# Nanobody replacements at a helix-and-loop site on an AfsR/SARP regulator

The site posed a mixed chemical problem: nonpolar helix faces lay beside charged side chains and a proline-containing loop with exposed backbone. A binder had to cover the greasy surface without leaving polar groups buried and unpaired. The target was an AfsR/SARP family transcriptional regulator from Micromonosporaceae, possibly a single domain of it.

Target sequence: MTVQFRVLGPPEVVRNGRVVPLGGPKQQALLALFLLRPNRFVAAGWLVDALWDARPPASAQTTLRTYVAGLRRAVEPQRSHREPARVLRSHPRGYELRVDADAVDADGVLGG

Starting nanobody: EVQLVESGGGLVQAGGSLRLSCVASGIDIRLIVIAWYRQPPGNERDWVATIISQFIFFADSVKGRFTVSRDNAKNTLYLQMNSLEPEDTATYYCWDRFDEIWGQGTLVTVSS

Backbone model:
Amino acid sequence: MTVQFRVLGPPEVVRNGRVVPLGGPKQQALLALFLLRPNRFVAAGWLVDALWDARPPASAQTTLRTYVAGLRRAVEPQRSHREPARVLRSHPRGYELRVDADAVDADGVLGG
Amino acid sequence: EVQLVESGGGLVQAGGSLRLSCVASGIDIRLIVIAWYRQPPGNERDWVATIISQFIFFADSVKGRFTVSRDNAKNTLYLQMNSLEPEDTATYYCWDRFDEIWGQGTLVTVSS
């Protein structure tokens, strides 16, 4: 399975040569947030603040978890229940998108 | 070393328009998440807009009147403010969410 990411235009996950649908603008913005800081811990509270700024809804944390689950399925559609998540990792208070340098179209821009 | 500088503020009559600029230096504008905030005289800063990649989210109070554009060659983000009202009077700041860097602000005064 080959997974590539695009961030210089619309944020996209490309799996086996095909763009994977990510949903609406907030789900796509979530991918962009991870791709702008790849291979780094990003706090869930920070993501909520970035996506919903002034007035996050009461459901924001639950909605974020739903968005992350959808993004995880896009990047790791089939993994054994015994395997740790390799690409979109969960931590106690946040997440980390792990990507190889050659898997993102913005390598020279992101300091790749 | 990373700096944000706002400009384009001034005095304008109600119903008028202004375009604010936020010029980044020390970092590529494509690699940051910028928010616009405004601080009315004697009040706390209020969120105006957030820009994540190509996605733009606005506060309800400005939705439909304000737009955002970006000039990557000039490393500049623009806030186009139309149909201005006296309640839009404030010092406007751009803010880099990742680096937590504020610009110095530009004053907008809307006369009735």

Target–binder complexes were modelled, and every binding outcome is a prediction drawn from those models, not a measurement. Residues are numbered sequentially along each chain, without an antibody numbering scheme. Replacements were all in the binder, and each round was built on and compared with the baseline, the best design up to then.

## CDR2 and CDR3 contacts

Round 1 tested S53Y+F55Y in CDR2. Ser53 had only grazed target Gly9, Pro11 and Ala32, while Phe55 lay against target Pro11, Pro25, Gln28 and Ala29. The prediction was essentially unchanged, and the baseline stood. Tyr53 hydrogen-bonded to the backbone of target Val7 and Gly9 and touched Pro10 and Pro11; Tyr55 traded target Pro25 for Ala32. The added contacts brought no net benefit.

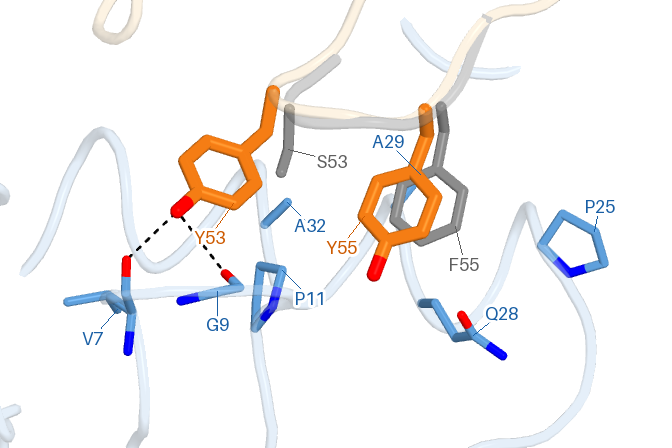
S53Y+F55Y near target Val7, Gly9, Pro11 and Gln28, with old side chains gray, new ones orange and target residues blue. Only one of the repeated predictions is pictured each time, with dashes for its possible hydrogen bonds; a bond that most other predictions lack is treated as absent in the text.

Round 2 combined T50Y+F98Y. Thr50 in CDR2 had hydrogen-bonded to target Asp53, and Phe98 in CDR3 had rested on target Leu36, Arg37 and Trp46. The pair came out far behind in the prediction, with no reliable binding geometry. A bulky ring may not have fitted in threonine's place, or the hydroxyl added at 98 may have been poorly accommodated.

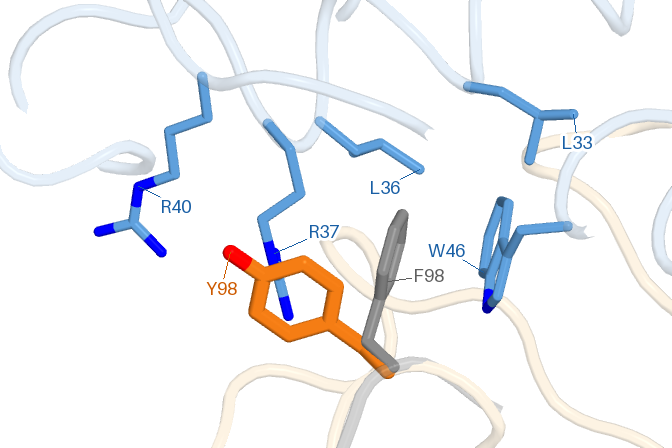
F98Y, overlaid on the baseline pose, near target Leu36, Arg37 and Trp46.

Round 3 made F55L alone, replacing the ring that met target Pro11, Pro25, Gln28 and Ala29. This was expected to help greatly and became the baseline. Leu55 kept all but Pro25. Binder Ser53 now hydrogen-bonded to the backbone of target Val7 and Gly9, and binder Arg30 reached target Leu8, although binder Gln54 left target Pro10. The smaller side chain probably let CDR2 settle against the target loop.

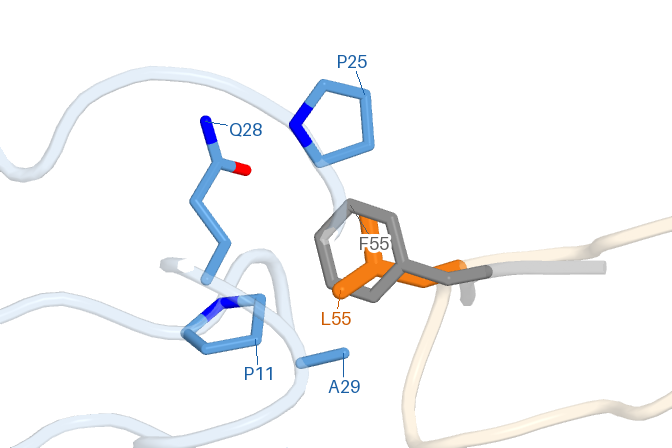
F55L among target Pro11, Pro25, Gln28 and Ala29.

In round 4, R97V removed a CDR3 arginine that lay along target Trp46 and Ala50 and formed a salt bridge with target Asp53. The variant fell far behind in the prediction and could not be placed with confidence. Short, uncharged valine presumably supplied neither the reach nor the charge pairing.

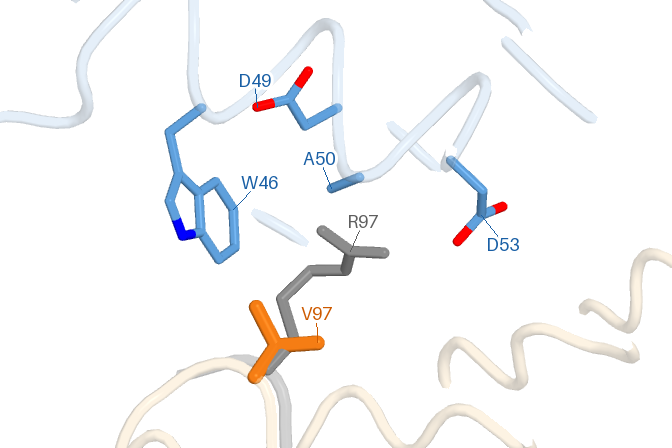
R97V, overlaid on the baseline pose, near target Trp46, Asp49, Ala50 and Asp53.

## CDR1 and the neighbouring loops

Round 5 introduced L31M+Q54I. Leu31 in CDR1 had touched target Val109 and Leu110, and Gln54 in CDR2 had touched target Gly9. The pair came out ahead in the prediction and was carried forward. Met31 added target Leu36 and Ala106, plus a backbone hydrogen bond with target Arg37, while Ile54 covered target Gly9 and Pro10. Flexible methionine plausibly reached further between the helices, and isoleucine suited the proline ring, but their contributions were not separated.

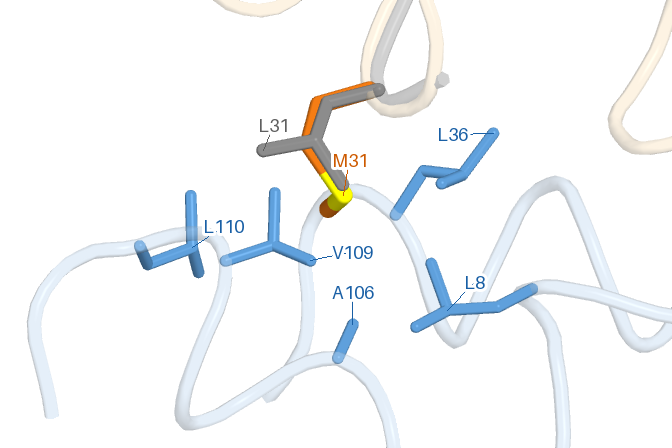
L31M near target Leu36, Ala106, Val109 and Leu110.

Round 6 tried R30K+F57K. Arg30 in CDR1 had contacted target Leu8 and Val109; Phe57 in CDR2 had covered target Pro25, Lys26 and Ala29. The change was expected to hurt badly. The binder shifted, Lys30 retained only target Leu8, and binder Asp28 and Met31 lost contacts. Lys57 formed a salt bridge with target Asp53 but sat near the like charge of target Lys26. Repulsion and lost packing may have outweighed the new ion pair.

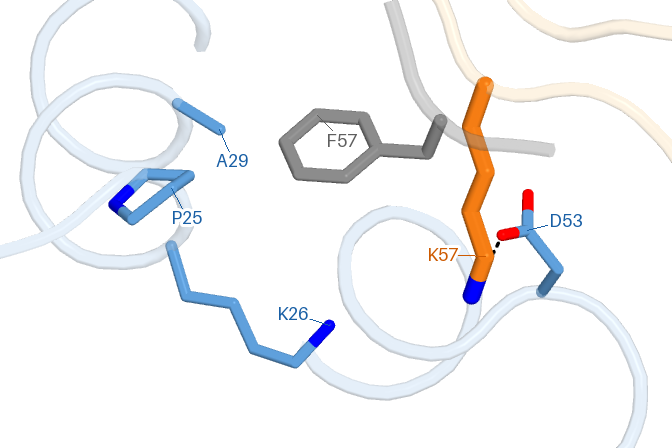
F57K near target Pro25, Lys26, Ala29 and Asp53.

Round 7 paired S53Y+R97M. Ser53 had bonded to the backbone of target Val7 and Gly9, and Arg97 had engaged target Trp46, Ala50 and Asp53. The prediction put this variant far behind, without a dependable pose. Methionine offered length but no charge, so the missing salt bridge was a likely cause. Tyr53 had been tolerated in round 1, though beside a different residue 55.

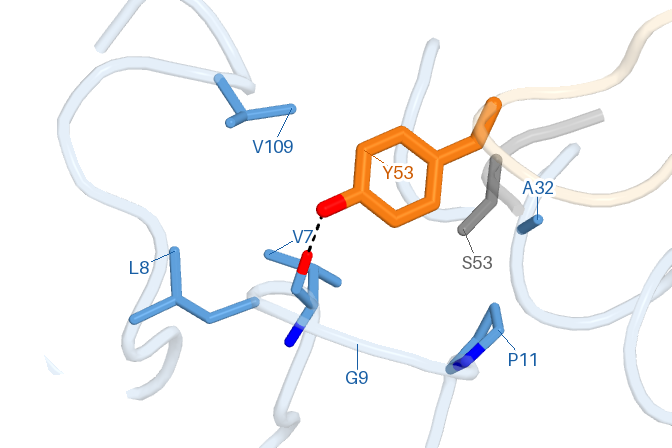
S53Y near target Val7, Leu8, Gly9 and Pro11.

Round 8 made I32L+I56V, in CDR1 and CDR2 respectively, where neither isoleucine had steadily touched the target. These replacements were expected to help, and both entered the baseline. Leu32 merely brushed target Leu36 and Arg37, and Val56 made no steady contact. The contacts did not explain the gain; an effect on loop shape was possible.

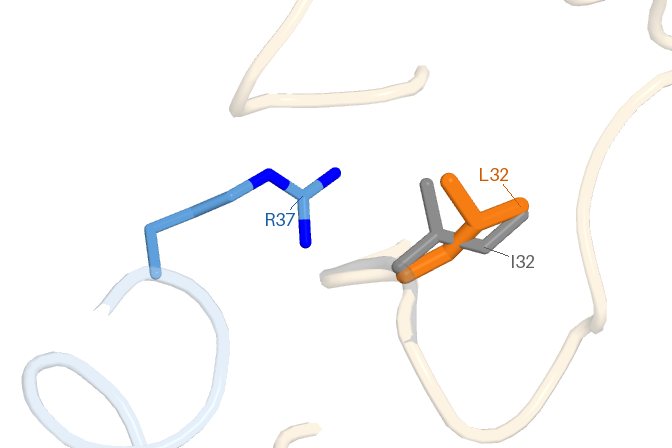
I32L beside target Arg37.

Round 9 examined L32W+R97E. Leu32 had skimmed target Leu36 and Arg37, while Arg97, besides its packing and salt bridge, now hydrogen-bonded to the backbone of target Asp49. A large predicted setback followed, and no trustworthy complex emerged. Glutamate would have faced the negative charge of target Asp53, and tryptophan may have added crowding.

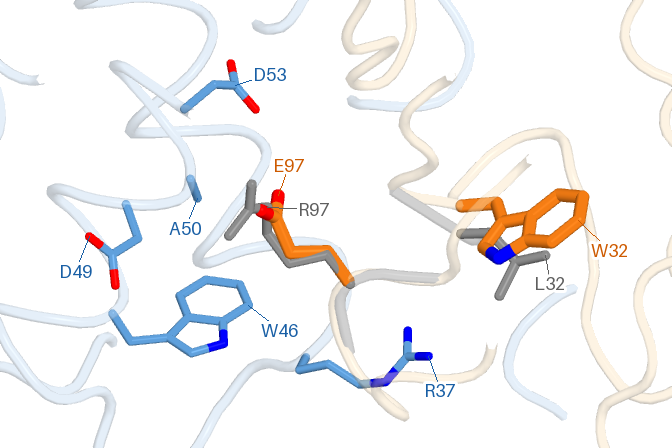
L32W+R97E, overlaid on the baseline pose, near target Arg37, Trp46, Asp49 and Asp53.

Round 10 applied M31L+I54Q, restoring the starting residues. Met31 had spanned target Leu36, Ala106, Val109 and Leu110, and Ile54 had covered target Gly9 and Pro10. The reversal came out behind in the prediction. Leu31 kept the backbone bond with target Arg37 but lost Leu36 and Ala106; Gln54 bonded to the backbone of target Leu8 but lost Pro10. Nonpolar coverage apparently mattered more than the extra hydrogen bond.

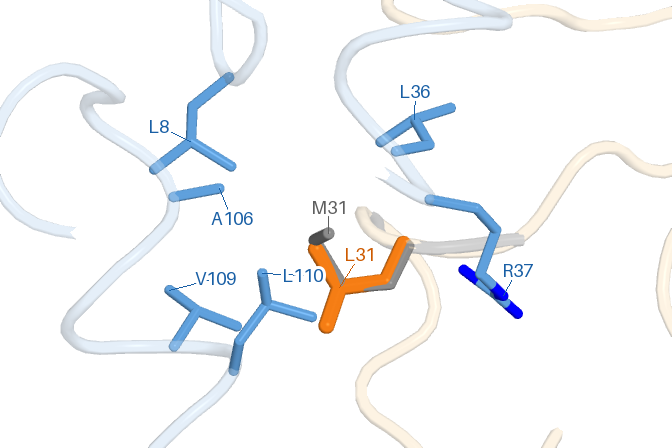
M31L near target Leu36, Arg37, Ala106, Val109 and Leu110.

Round 11 brought T50A+S53R to CDR2, where Thr50 had hydrogen-bonded to target Asp53 and Ser53 to the backbone of target Val7 and Gly9. This was expected to hurt severely, and the binder's placement became uncertain. Alanine had no hydroxyl to offer, and arginine may have been hard to accommodate against the loop; either could have been responsible.

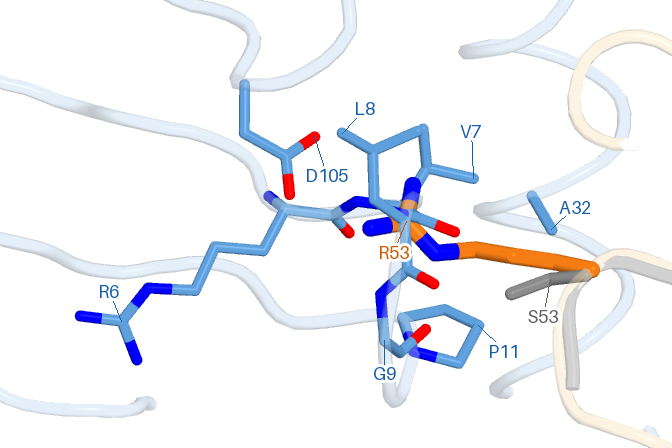
S53R, overlaid on the baseline pose, near target Arg6, Val7, Gly9 and Asp105.

Round 12 joined V33K+L55F. Val33 in CDR1 had lightly touched target Leu33 and Leu36, and Leu55 had fitted against target Pro11, Gln28 and Ala29. The variant landed far behind in the prediction, with no convincing pose. Lysine would have brought a charge toward leucines, while phenylalanine undid the gain of round 3.

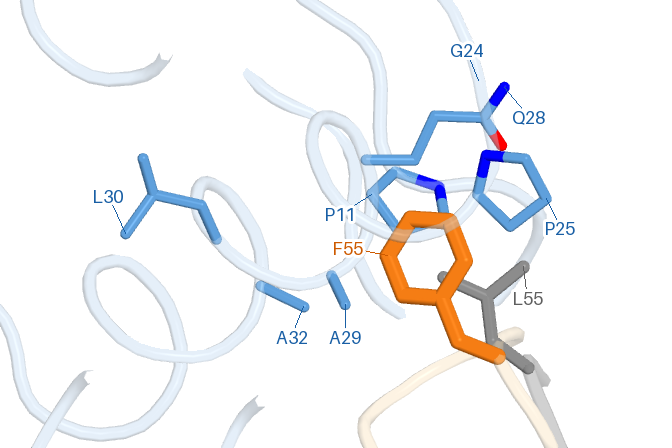
L55F, overlaid on the baseline pose, near target Pro11, Pro25, Gln28, Ala29 and Ala32.

## Nonpolar contacts across the site

Round 13 tested F98L alone, replacing the ring on target Leu36, Arg37 and Trp46. It was expected to hurt. Leu98 kept Arg37 and Trp46 and gained a backbone hydrogen bond with Arg37, but lost Leu36. Binder Met31 lost its own bond to that arginine, while binder Val33 gained packing on target Leu33. The broader phenyl ring probably filled this space better.

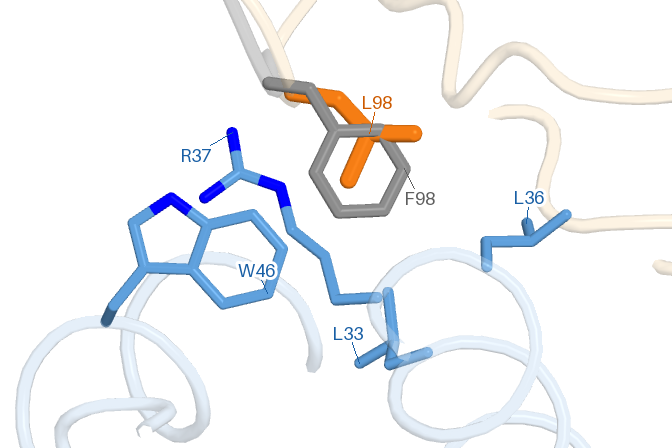
F98L near target Leu33, Leu36, Arg37 and Trp46.

Round 14 made D28N+I54V. Asp28 in CDR1 had lain against target Val109, and Ile54 against target Gly9 and Pro10. These conservative replacements came out behind in the prediction. Both new residues kept the same partners, so the contacts left the decline unexplained; the lost charge or valine's smaller surface might have contributed.

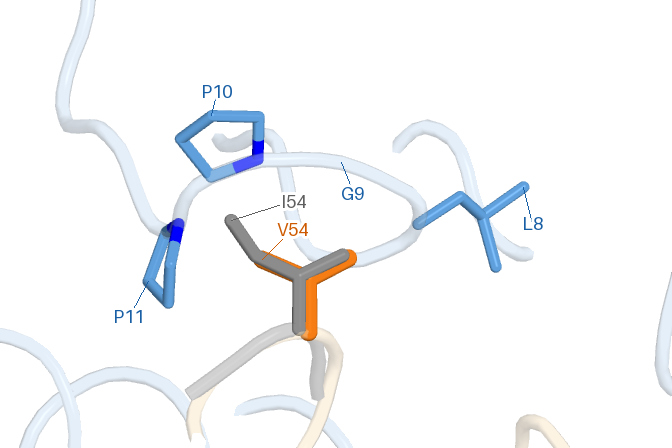
I54V beside target Leu8, Gly9, Pro10 and Pro11.

Round 15 combined R30E+L55F. Arg30 had rested on target Leu8, and Leu55 on target Pro11, Gln28 and Ala29. The pair was expected to hurt greatly and yielded no reliable geometry. Phenylalanine had already proved less favorable at 55, so the cost of reversing the charge at 30 could not be judged.

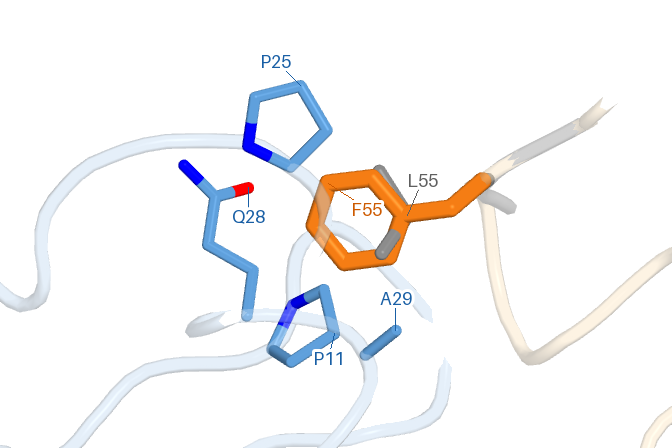
L55F, overlaid on the baseline pose, among target Pro11, Pro25, Gln28 and Ala29.

Round 16 tried I54F+F57M. Ile54 had covered target Gly9 and Pro10, and Phe57 target Pro25, Lys26 and Ala29. The prediction placed the variant behind. Phe54 kept only Pro10, and Met57 moved to target Leu51. Binder Leu55 exchanged target Pro11 and Gln28 for Lys26, and binder Ser53 lost its bond to target Val7, suggesting that CDR2 had been unseated.

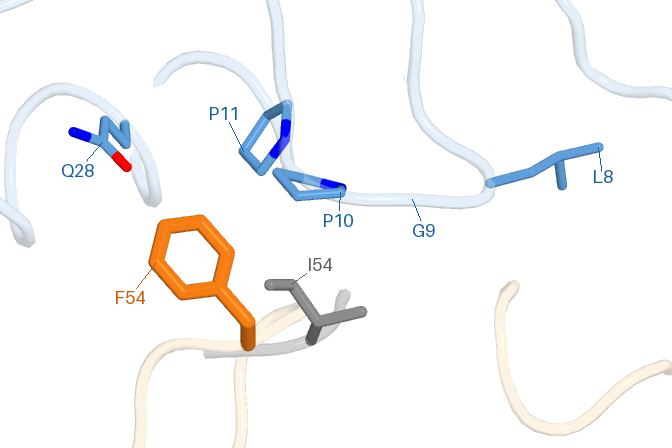
I54F near target Gly9, Pro10, Pro11 and Gln28.

Round 17 swapped isomers with L32I+I54L. Leu32 had grazed target Leu36 and Arg37, and Ile54 had met target Gly9 and Pro10. This was expected to hurt. Ile32 made no steady contact, and Leu54 lost Pro10. With size and hydrophobicity unchanged, the position of the branch seemed to matter at one or both sites.

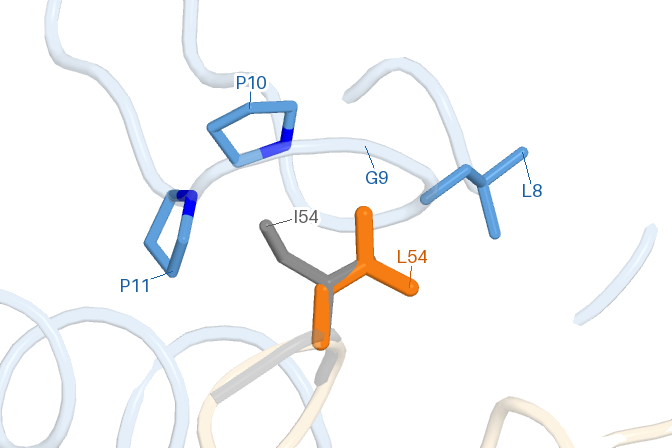
I54L beside target Leu8, Gly9, Pro10 and Pro11.

Round 18 introduced R30P+F57M. Arg30 had contacted target Leu8, and Phe57 target Pro25, Lys26 and Ala29. The variant came out far behind in the prediction. Pro30 only skimmed target Leu8 and Leu36, Met57 glanced off target Lys26, Ala50, Leu51 and Asp53, and binder Asp28 left target Val109. Proline may have distorted CDR1, while methionine again failed to reproduce the ring's packing.

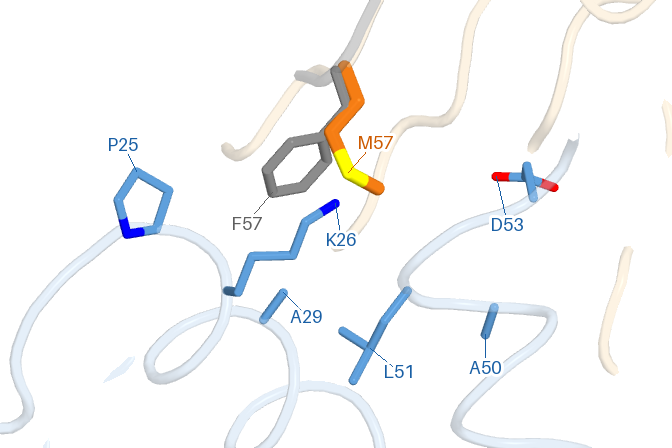
F57M near target Pro25, Lys26, Ala29, Leu51 and Asp53.

## The interface as a whole

The best design was the baseline set in round 8, carrying L31M+I32L+Q54I+F55L+I56V. It came out far ahead of the start in the prediction, with a confidently modelled interface.

Final nanobody: EVQLVESGGGLVQAGGSLRLSCVASGIDIRMLVIAWYRQPPGNERDWVATIISILVFFADSVKGRFTVSRDNAKNTLYLQMNSLEPEDTATYYCWDRFDEIWGQGTLVTVSS

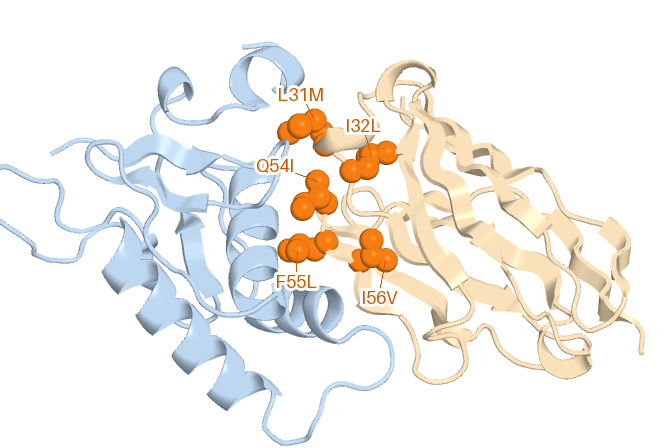
The final complex, with the target pale blue, the binder pale orange and side chains differing from the start as orange spheres.

The predictions favored broad nonpolar coverage held by a few polar contacts. Target Asp53 was best met by a long, positive side chain, binder Arg97, alongside hydrogen bonds from binder Thr50 and framework Trp47. The backbone of target Val7 and Gly9 suited the small hydroxyl of binder Ser53.

Elsewhere, shape was decisive in the models. They favored leucine over an aromatic ring at binder position 55, and phenylalanine at 98 against target Leu36 and Trp46. With less certainty, because the replacements came in pairs, they favored Met31 between the target helices, Ile54 over target Pro10, Phe57 beside target Pro25 and Ala29, and retention of Arg30, Leu32 and Val56. Binder Ile52, never varied, covered target Ala29 and Leu33.

The predictions argued against removing or reversing the charge at binder position 97, placing lysine near target Lys26 or the helix leucines, and giving up close nonpolar packing for an extra polar contact.